The surface this binder covers on the Brucella hemin receptor is mostly helical, a patch of leucines and aromatic side chains bordered by charged residues. The binder, an 82-residue minibinder, lays its second and third helices across it. Every structure and outcome here comes from computation, and none has been measured in an experiment.

Target sequence: MIGPHDGKELALLLSGEKGVARFSVTENLSPEDVGDAEFEPHVRAGKIKKHIVHSKSGPPIETRYYYLAHEEWRLKLDLLISELMHTPAMKEFTSEDLYRLDGWLLGYDAEDVEDFIAQWKERRNKHISESDP

Starting binder: MNEEFEKELEELIEMIENMDEDDPPEVQEKIEEFVEKVFDSDEMSKEEILEFIKAIFLAYIKKIRSLIDDKKKGKFKKFFKR

In silico complex, binder last:
């Protein structure tokens, strides 16, 4: 989870610094419990667009996208990647590149993305070293 | 099969490989223009669209990482030259 935008997504969209915000929630809860009510006035006003994807299998997961109209290419790309994730088209991507792609689409600074990846790899390496023969 | 898109891809990748630390906003605009063209095309499958975009993304990320690394070296050289 790339952290610098946490809690700031609406402000970043309204300023134009972020083109797409993505939220995933488990279980299909009532709409008022999801916590993105602050976006709705701007969606009704037409300043921010909304798109919802429901999982087709496994636990019920709802992914909500809020995006600027001129940044729709970011949404289209994220949806395409999700559709093709387990196909040969995505085989050459490492886990690091998937984090980089996610950060690029969501408008994160590349340095922040690399910092997150370094921390993620340190946590992964500690877990692996506990299994040393 | 889209020879015109392949030429645009090659030109964009060259632009990416040659950018310096001040160029990323301009290069990002060119990437966005190309990606929008590719998505608007009726001639390509989803897999073909993804292959074009993957090529751009991997080139861009490779270059951005190199620029980040060079920036860190520049800070080190500045301390040495006091």
């Amino acid at each position: 989870m790339i952290g610098p935008h946490d809690g700031k997504e609406l402000a970043l969209l309204l300023s134009g610094e972020k083109g797409v915000a993505r939220f995933s929630v488990t279980e299909n809860l009532s709409p008022e419990d999801v916590g993105d009510a602050e976006f709705e006035p701007h969606v009704r006003a037409g300043k921010i667009k909304k798109h919802i994807v429901h999982s087709k299998s496994g636990p019920p997961i709802e992914t909500r996208y809020y995006y600027l109209a001129h940044e729709e290419w970011r949404l289209k790309l994220d949806l395409l990647i999700s559709e093709l994730m387990h196909t040969p088209a995505m085989k050459e991507f490492t886990s690091e590149d998937l984090y980089r792609l996610d950060g690029w689409l969501l408008g994160y600074d590349a340095e922040d993305v690399e910092d997150f990846i370094a921390q993620w790899k340190e946590r992964r390496n500690k877990h692996i070293s506990e299994s040393d023969p | 099969m889209n020879e015109e898109f392949e030429k645009e891809l090659e030109e964009l990748i060259e632009m990416i490989e040659n950018m310096d630390e001040d160029d990323p906003p301009e290069v990002q605009e060119k990437i966005e223009e190309f990606v929008e063209k590719v998505f608007d095309s009726d001639e390509m499958s989803k897999e073909e669209i993804l292959e074009f975009i993957k090529a751009i993304f991997l080139a861009y990320i490779k270059k951005i990482r190199s620029l980040i690394d060079d920036k860190k070296k520049g800070k080190f050289k500045k301390f040495f030259k006091r």

At the outset, the binder's second helix runs past target W73, L77 and L80, while its third reaches from L84 over F93 and W104 to E111. Each step mutates the current lead, the best design so far, which at first is the starting binder.

Is predicted binding gained or reduced with I53L and L58I? Neither; it is about unchanged. In the third helix, L53 only grazes target L77, against which the isoleucine rested, while I58 meets target F93 as the leucine did. Exchanging these isomers appears to offer little, and neither mutation is kept.

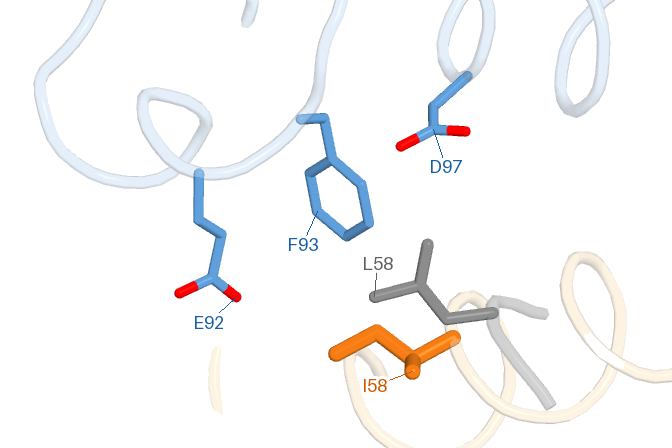
L58I beside target E92, F93 and D97, with the old side chain in gray, the new in orange and target residues in blue. Throughout, dashed lines are the polar contacts of just the one model drawn; the description keeps to bonds found in a majority of the models.

Up, down or flat: where does modelled binding go after F39M? Flat. Methionine at this second-helix position lies against target K76, L77 and L80, just as phenylalanine did. A flexible hydrophobic chain seems able to replace the ring, but the lead stays as it is.

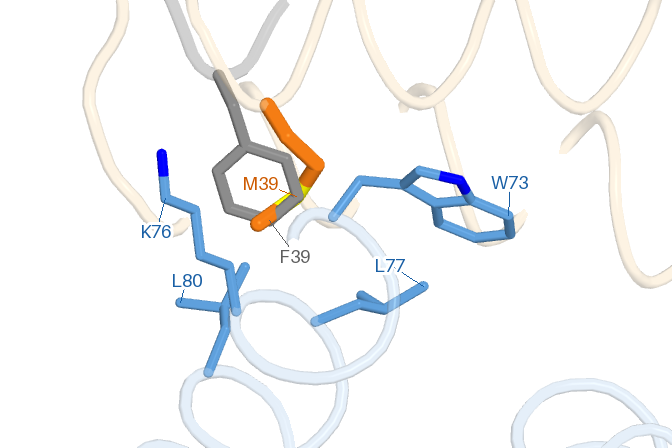
F39M with target W73, K76, L77 and L80.

Would a variant with L50F and K71V be preferred over the current lead? No; neither is predicted to bind better. F50 keeps the leucine's contacts with target L80, L84 and M90 and extends to L77, A89 and F93. Farther along the third helix, V71 gives up the lysine's salt bridge to target E111. The effects may cancel, or both may be small. Neither mutation is kept.

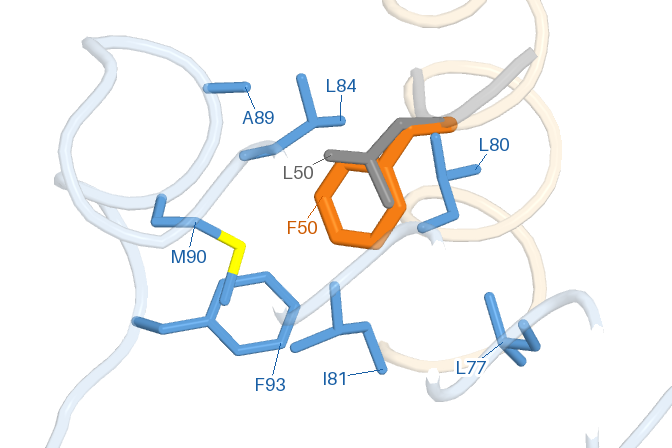
L50F among target L77, L80, L84, A89, M90 and F93.

Do I53V and L58F bring a gain or a reduction in computed binding? A gain. V53 still touches target L77, while F58 holds the leucine's contact with target F93 and also reaches E92 and D97. The broad ring plausibly covers this surface better, though this step alone cannot divide the credit. Both mutations enter the lead.

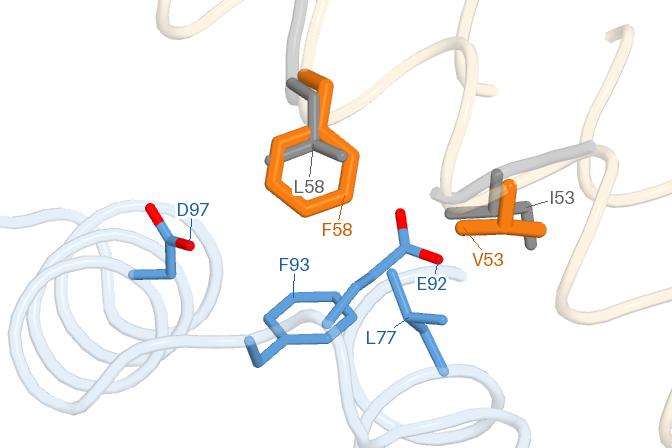
L58F and I53V with target L77, E92, F93 and D97.

Is predicted binding up, down or flat after E36K? Up. The second-helix glutamate only brushed target W73 in the current lead. Lysine lies against that ring and hydrogen-bonds to the backbone of target H70, while binder Q28 regains a hydrogen bond to target W104. A long chain ending in a hydrogen-bond donor seems to suit this edge, and K36 is carried forward.

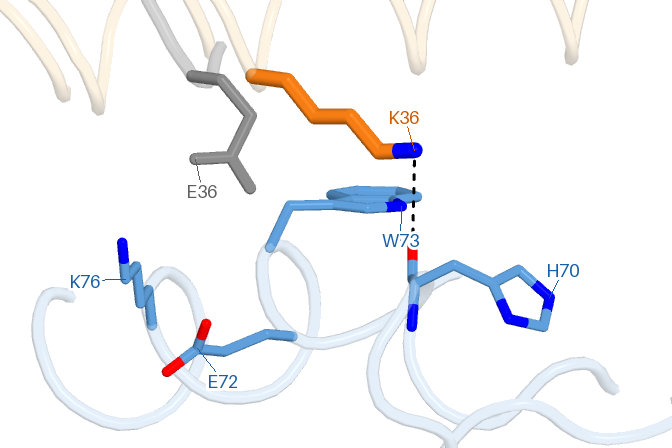
E36K near target H70, E72, W73 and K76.

Would F39M be preferred now, on this updated lead? No; the two are expected to bind about equally. Methionine again preserves the contacts with target K76, L77 and L80, suggesting that hydrophobic coverage matters more here than aromaticity. F39 stays.

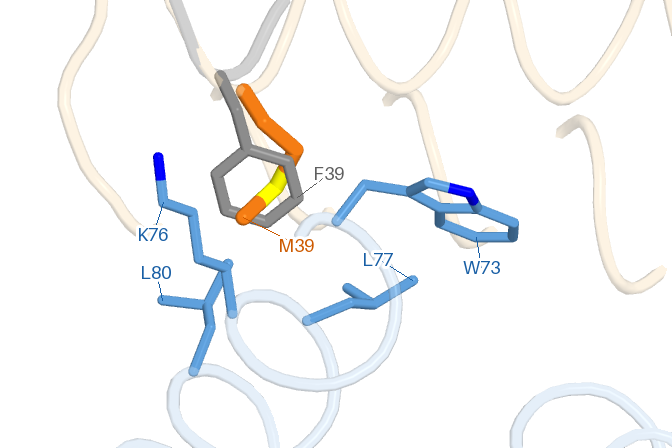
F39M beside target W73, K76, L77 and L80.

Is modelled binding gained or reduced with L50F and F57N? Reduced, and sharply. F50 adds contacts with target A89 and L101. But F57, in the third helix, spanned target F93, R100, L101 and W104, and asparagine retains only L101. Binder K54 also loses its salt bridge to target E92. Since L50F was tolerated in an earlier pairing, the small polar residue in a hydrophobic site is the likelier cause. Both are dropped.

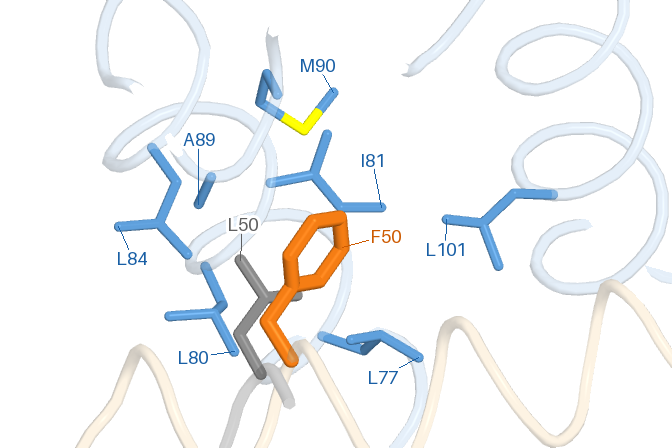
L50F with target L80, L84, A89, M90 and L101.

Up, down or flat: what is predicted after E32V? Down, by a wide margin. The second-helix glutamate touched target W73 and formed a salt bridge with R74, despite lying near the like charge of target E71. Valine keeps only the W73 contact. A nonpolar, branched side chain may fit poorly in this charged neighborhood, and valine is also a weaker helix former. E32 stays.

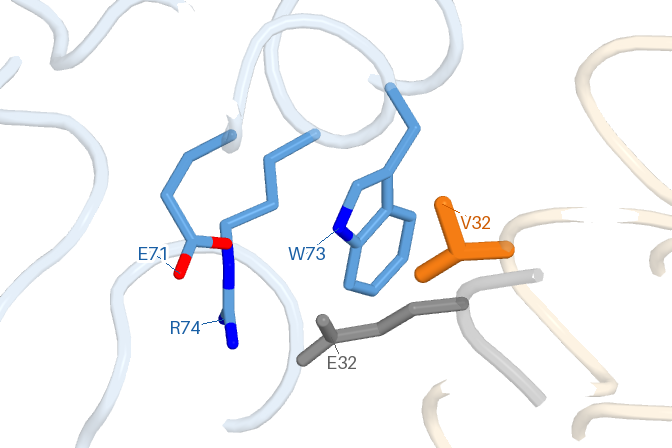
E32V beside target E71, W73 and R74.

Would the variant with F57S and I61L be preferred? No, the current lead is predicted to bind better. Of the phenylalanine's target partners, serine keeps only W104. A helical turn away, L61 maintains the contact with target R100 and adds W104, while binder K54 loses its hydrogen bond to the backbone of target A89. Leucine probably cannot make up for the missing ring, although the mutations are not separated. Neither is kept.

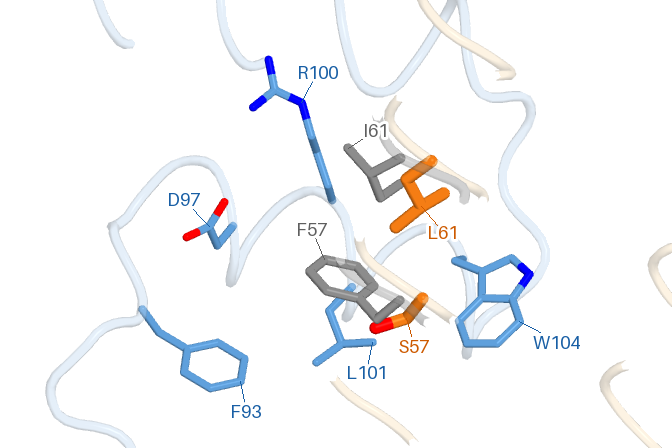
F57S and I61L with target F93, R100, L101 and W104.

Is computed binding gained or reduced with V53I? Neither; it is essentially unchanged. Both side chains rest on target L77, and V53 stays. Because this undoes half of the earlier I53V and L58F pair at no evident cost, it points to F58 as the source of that gain.

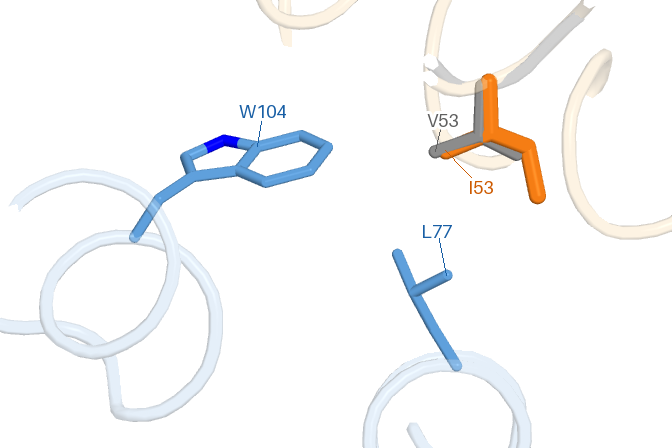
V53I near target L77 and W104.

Does predicted binding go up, down or stay flat after F57M and R65P? Far down. Methionine keeps target L101 and reaches L77 and I81, but leaves F93, R100 and W104. Proline loses the arginine's salt bridge to target E114 and, lacking a backbone NH, may disrupt the third helix. Either could account for the fall, and both are discarded.

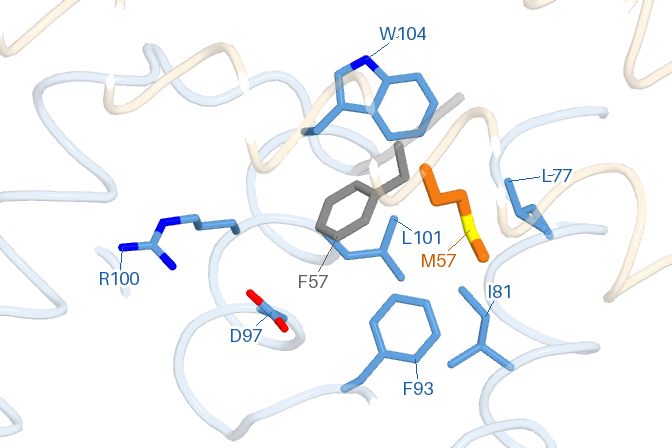
F57M among target L77, I81, F93, R100, L101 and W104.

Would I49L with F58L be preferred for engaging the target? No, the current lead is modelled to bind much better. In the third helix, L49 scarcely reaches target L80, which the isoleucine contacted. L58 keeps target F93 but loses E92 and D97, and binder Q28 and Y60 both let go of target W104. The result fits a benefit from the ring at 58, though I49L may share the blame. The lead is unchanged.

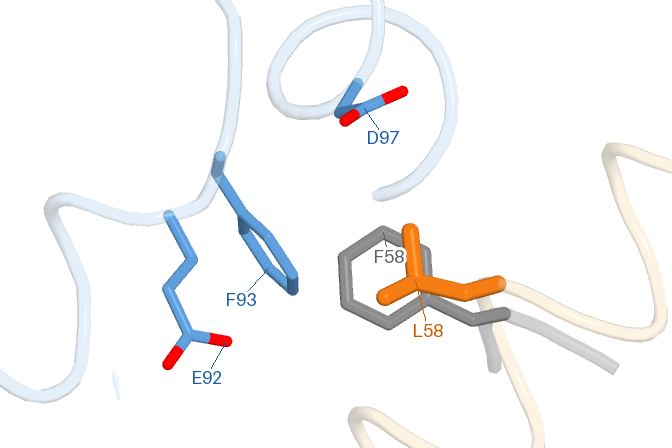
F58L beside target E92, F93 and D97.

Is predicted binding gained or reduced with F58R alone? Reduced. Arginine still touches target F93 and forms a salt bridge with E92, but it no longer lies against D97. Even between acidic residues, a flat ring appears more useful than a complementary charge, so F58 remains.

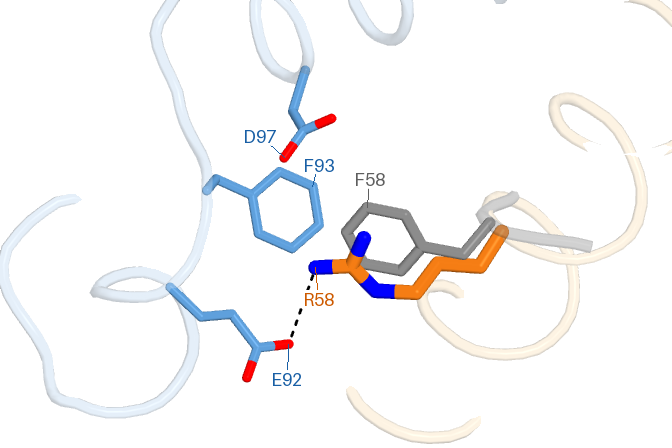
F58R with target E92, F93 and D97.

Up, down or flat: how does computed binding respond to E32N? Flat. Asparagine keeps target W73, losing both the salt bridge to R74 and the unfavorable closeness to target E71. Valine lost the same interactions and fared far worse, so the missing bridge alone cannot explain that result. Polarity or side-chain shape may matter more than charge. The lead keeps E32.

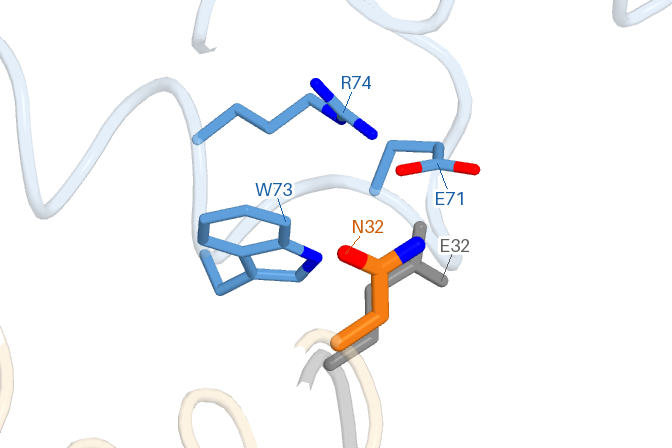
E32N beside target E71, W73 and R74.

Would a design with D40L and K54R be preferred? No, the prediction favors the current lead. In the second helix, D40 hardly met target K76, and leucine finds no lasting partner. In the third, R54 preserves the salt bridge to target E92 and the contact with F93, but loses the lysine's hydrogen bond to the A89 backbone and its close fit against E92. The bulkier tip may sit less well, though D40L could contribute. Both are dropped.

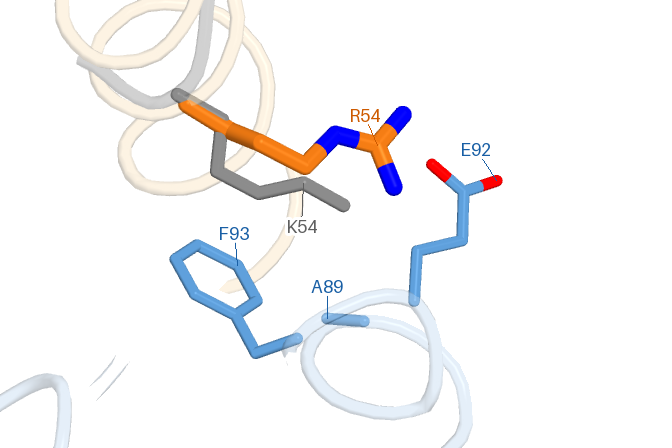
K54R with target A89, E92 and F93.

Is modelled binding gained or reduced with E32D and E47K? Neither; it stays about level. Aspartate reproduces the glutamate's contacts, including the salt bridge to target R74. E47, early in the third helix, only skimmed target L84, and lysine makes no consistent contact, which may be why reversing the charge is tolerated. Neither is adopted.

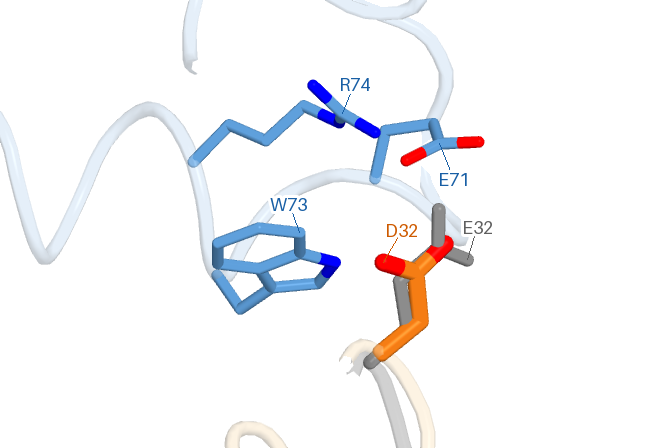
E32D near target E71, W73 and R74.

The best design overall carries E36K, I53V and L58F. It is predicted to bind better than the starting binder, with a confidently modelled interface.

Final binder: MNEEFEKELEELIEMIENMDEDDPPEVQEKIEEFVKKVFDSDEMSKEEILEFVKAIFFAYIKKIRSLIDDKKKGKFKKFFKR

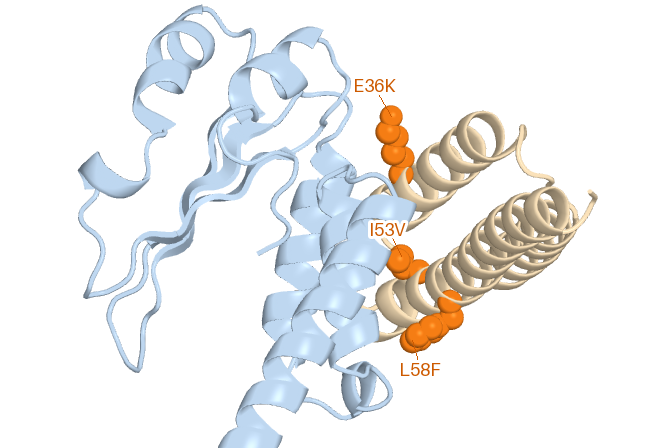
The final complex, with the target in pale blue, the binder in pale orange and the side chains that differ from the start as orange spheres.

For this target, the predictions favor an aromatic center on the binder's third helix: F57 across target F93, L101 and W104, and F58 over target E92, F93 and D97. Every variant lacking F57 fares worse, although each carries another mutation too. Around this center, hydrophobic binder residues at 39, 49, 50 and 53 cover target L77, L80, L84 and M90, with room for methionine at 39 and either valine or isoleucine at 53.

At the edges, the predictions favor binder lysines at 36 and 54, where they reach the backbone of target H70 and A89, and a polar residue at 32, whether glutamate, aspartate or asparagine. They argue against valine at 32 and arginine at 58 and, less directly, against replacing F57, pairing leucines at 49 and 58, or putting proline at 65.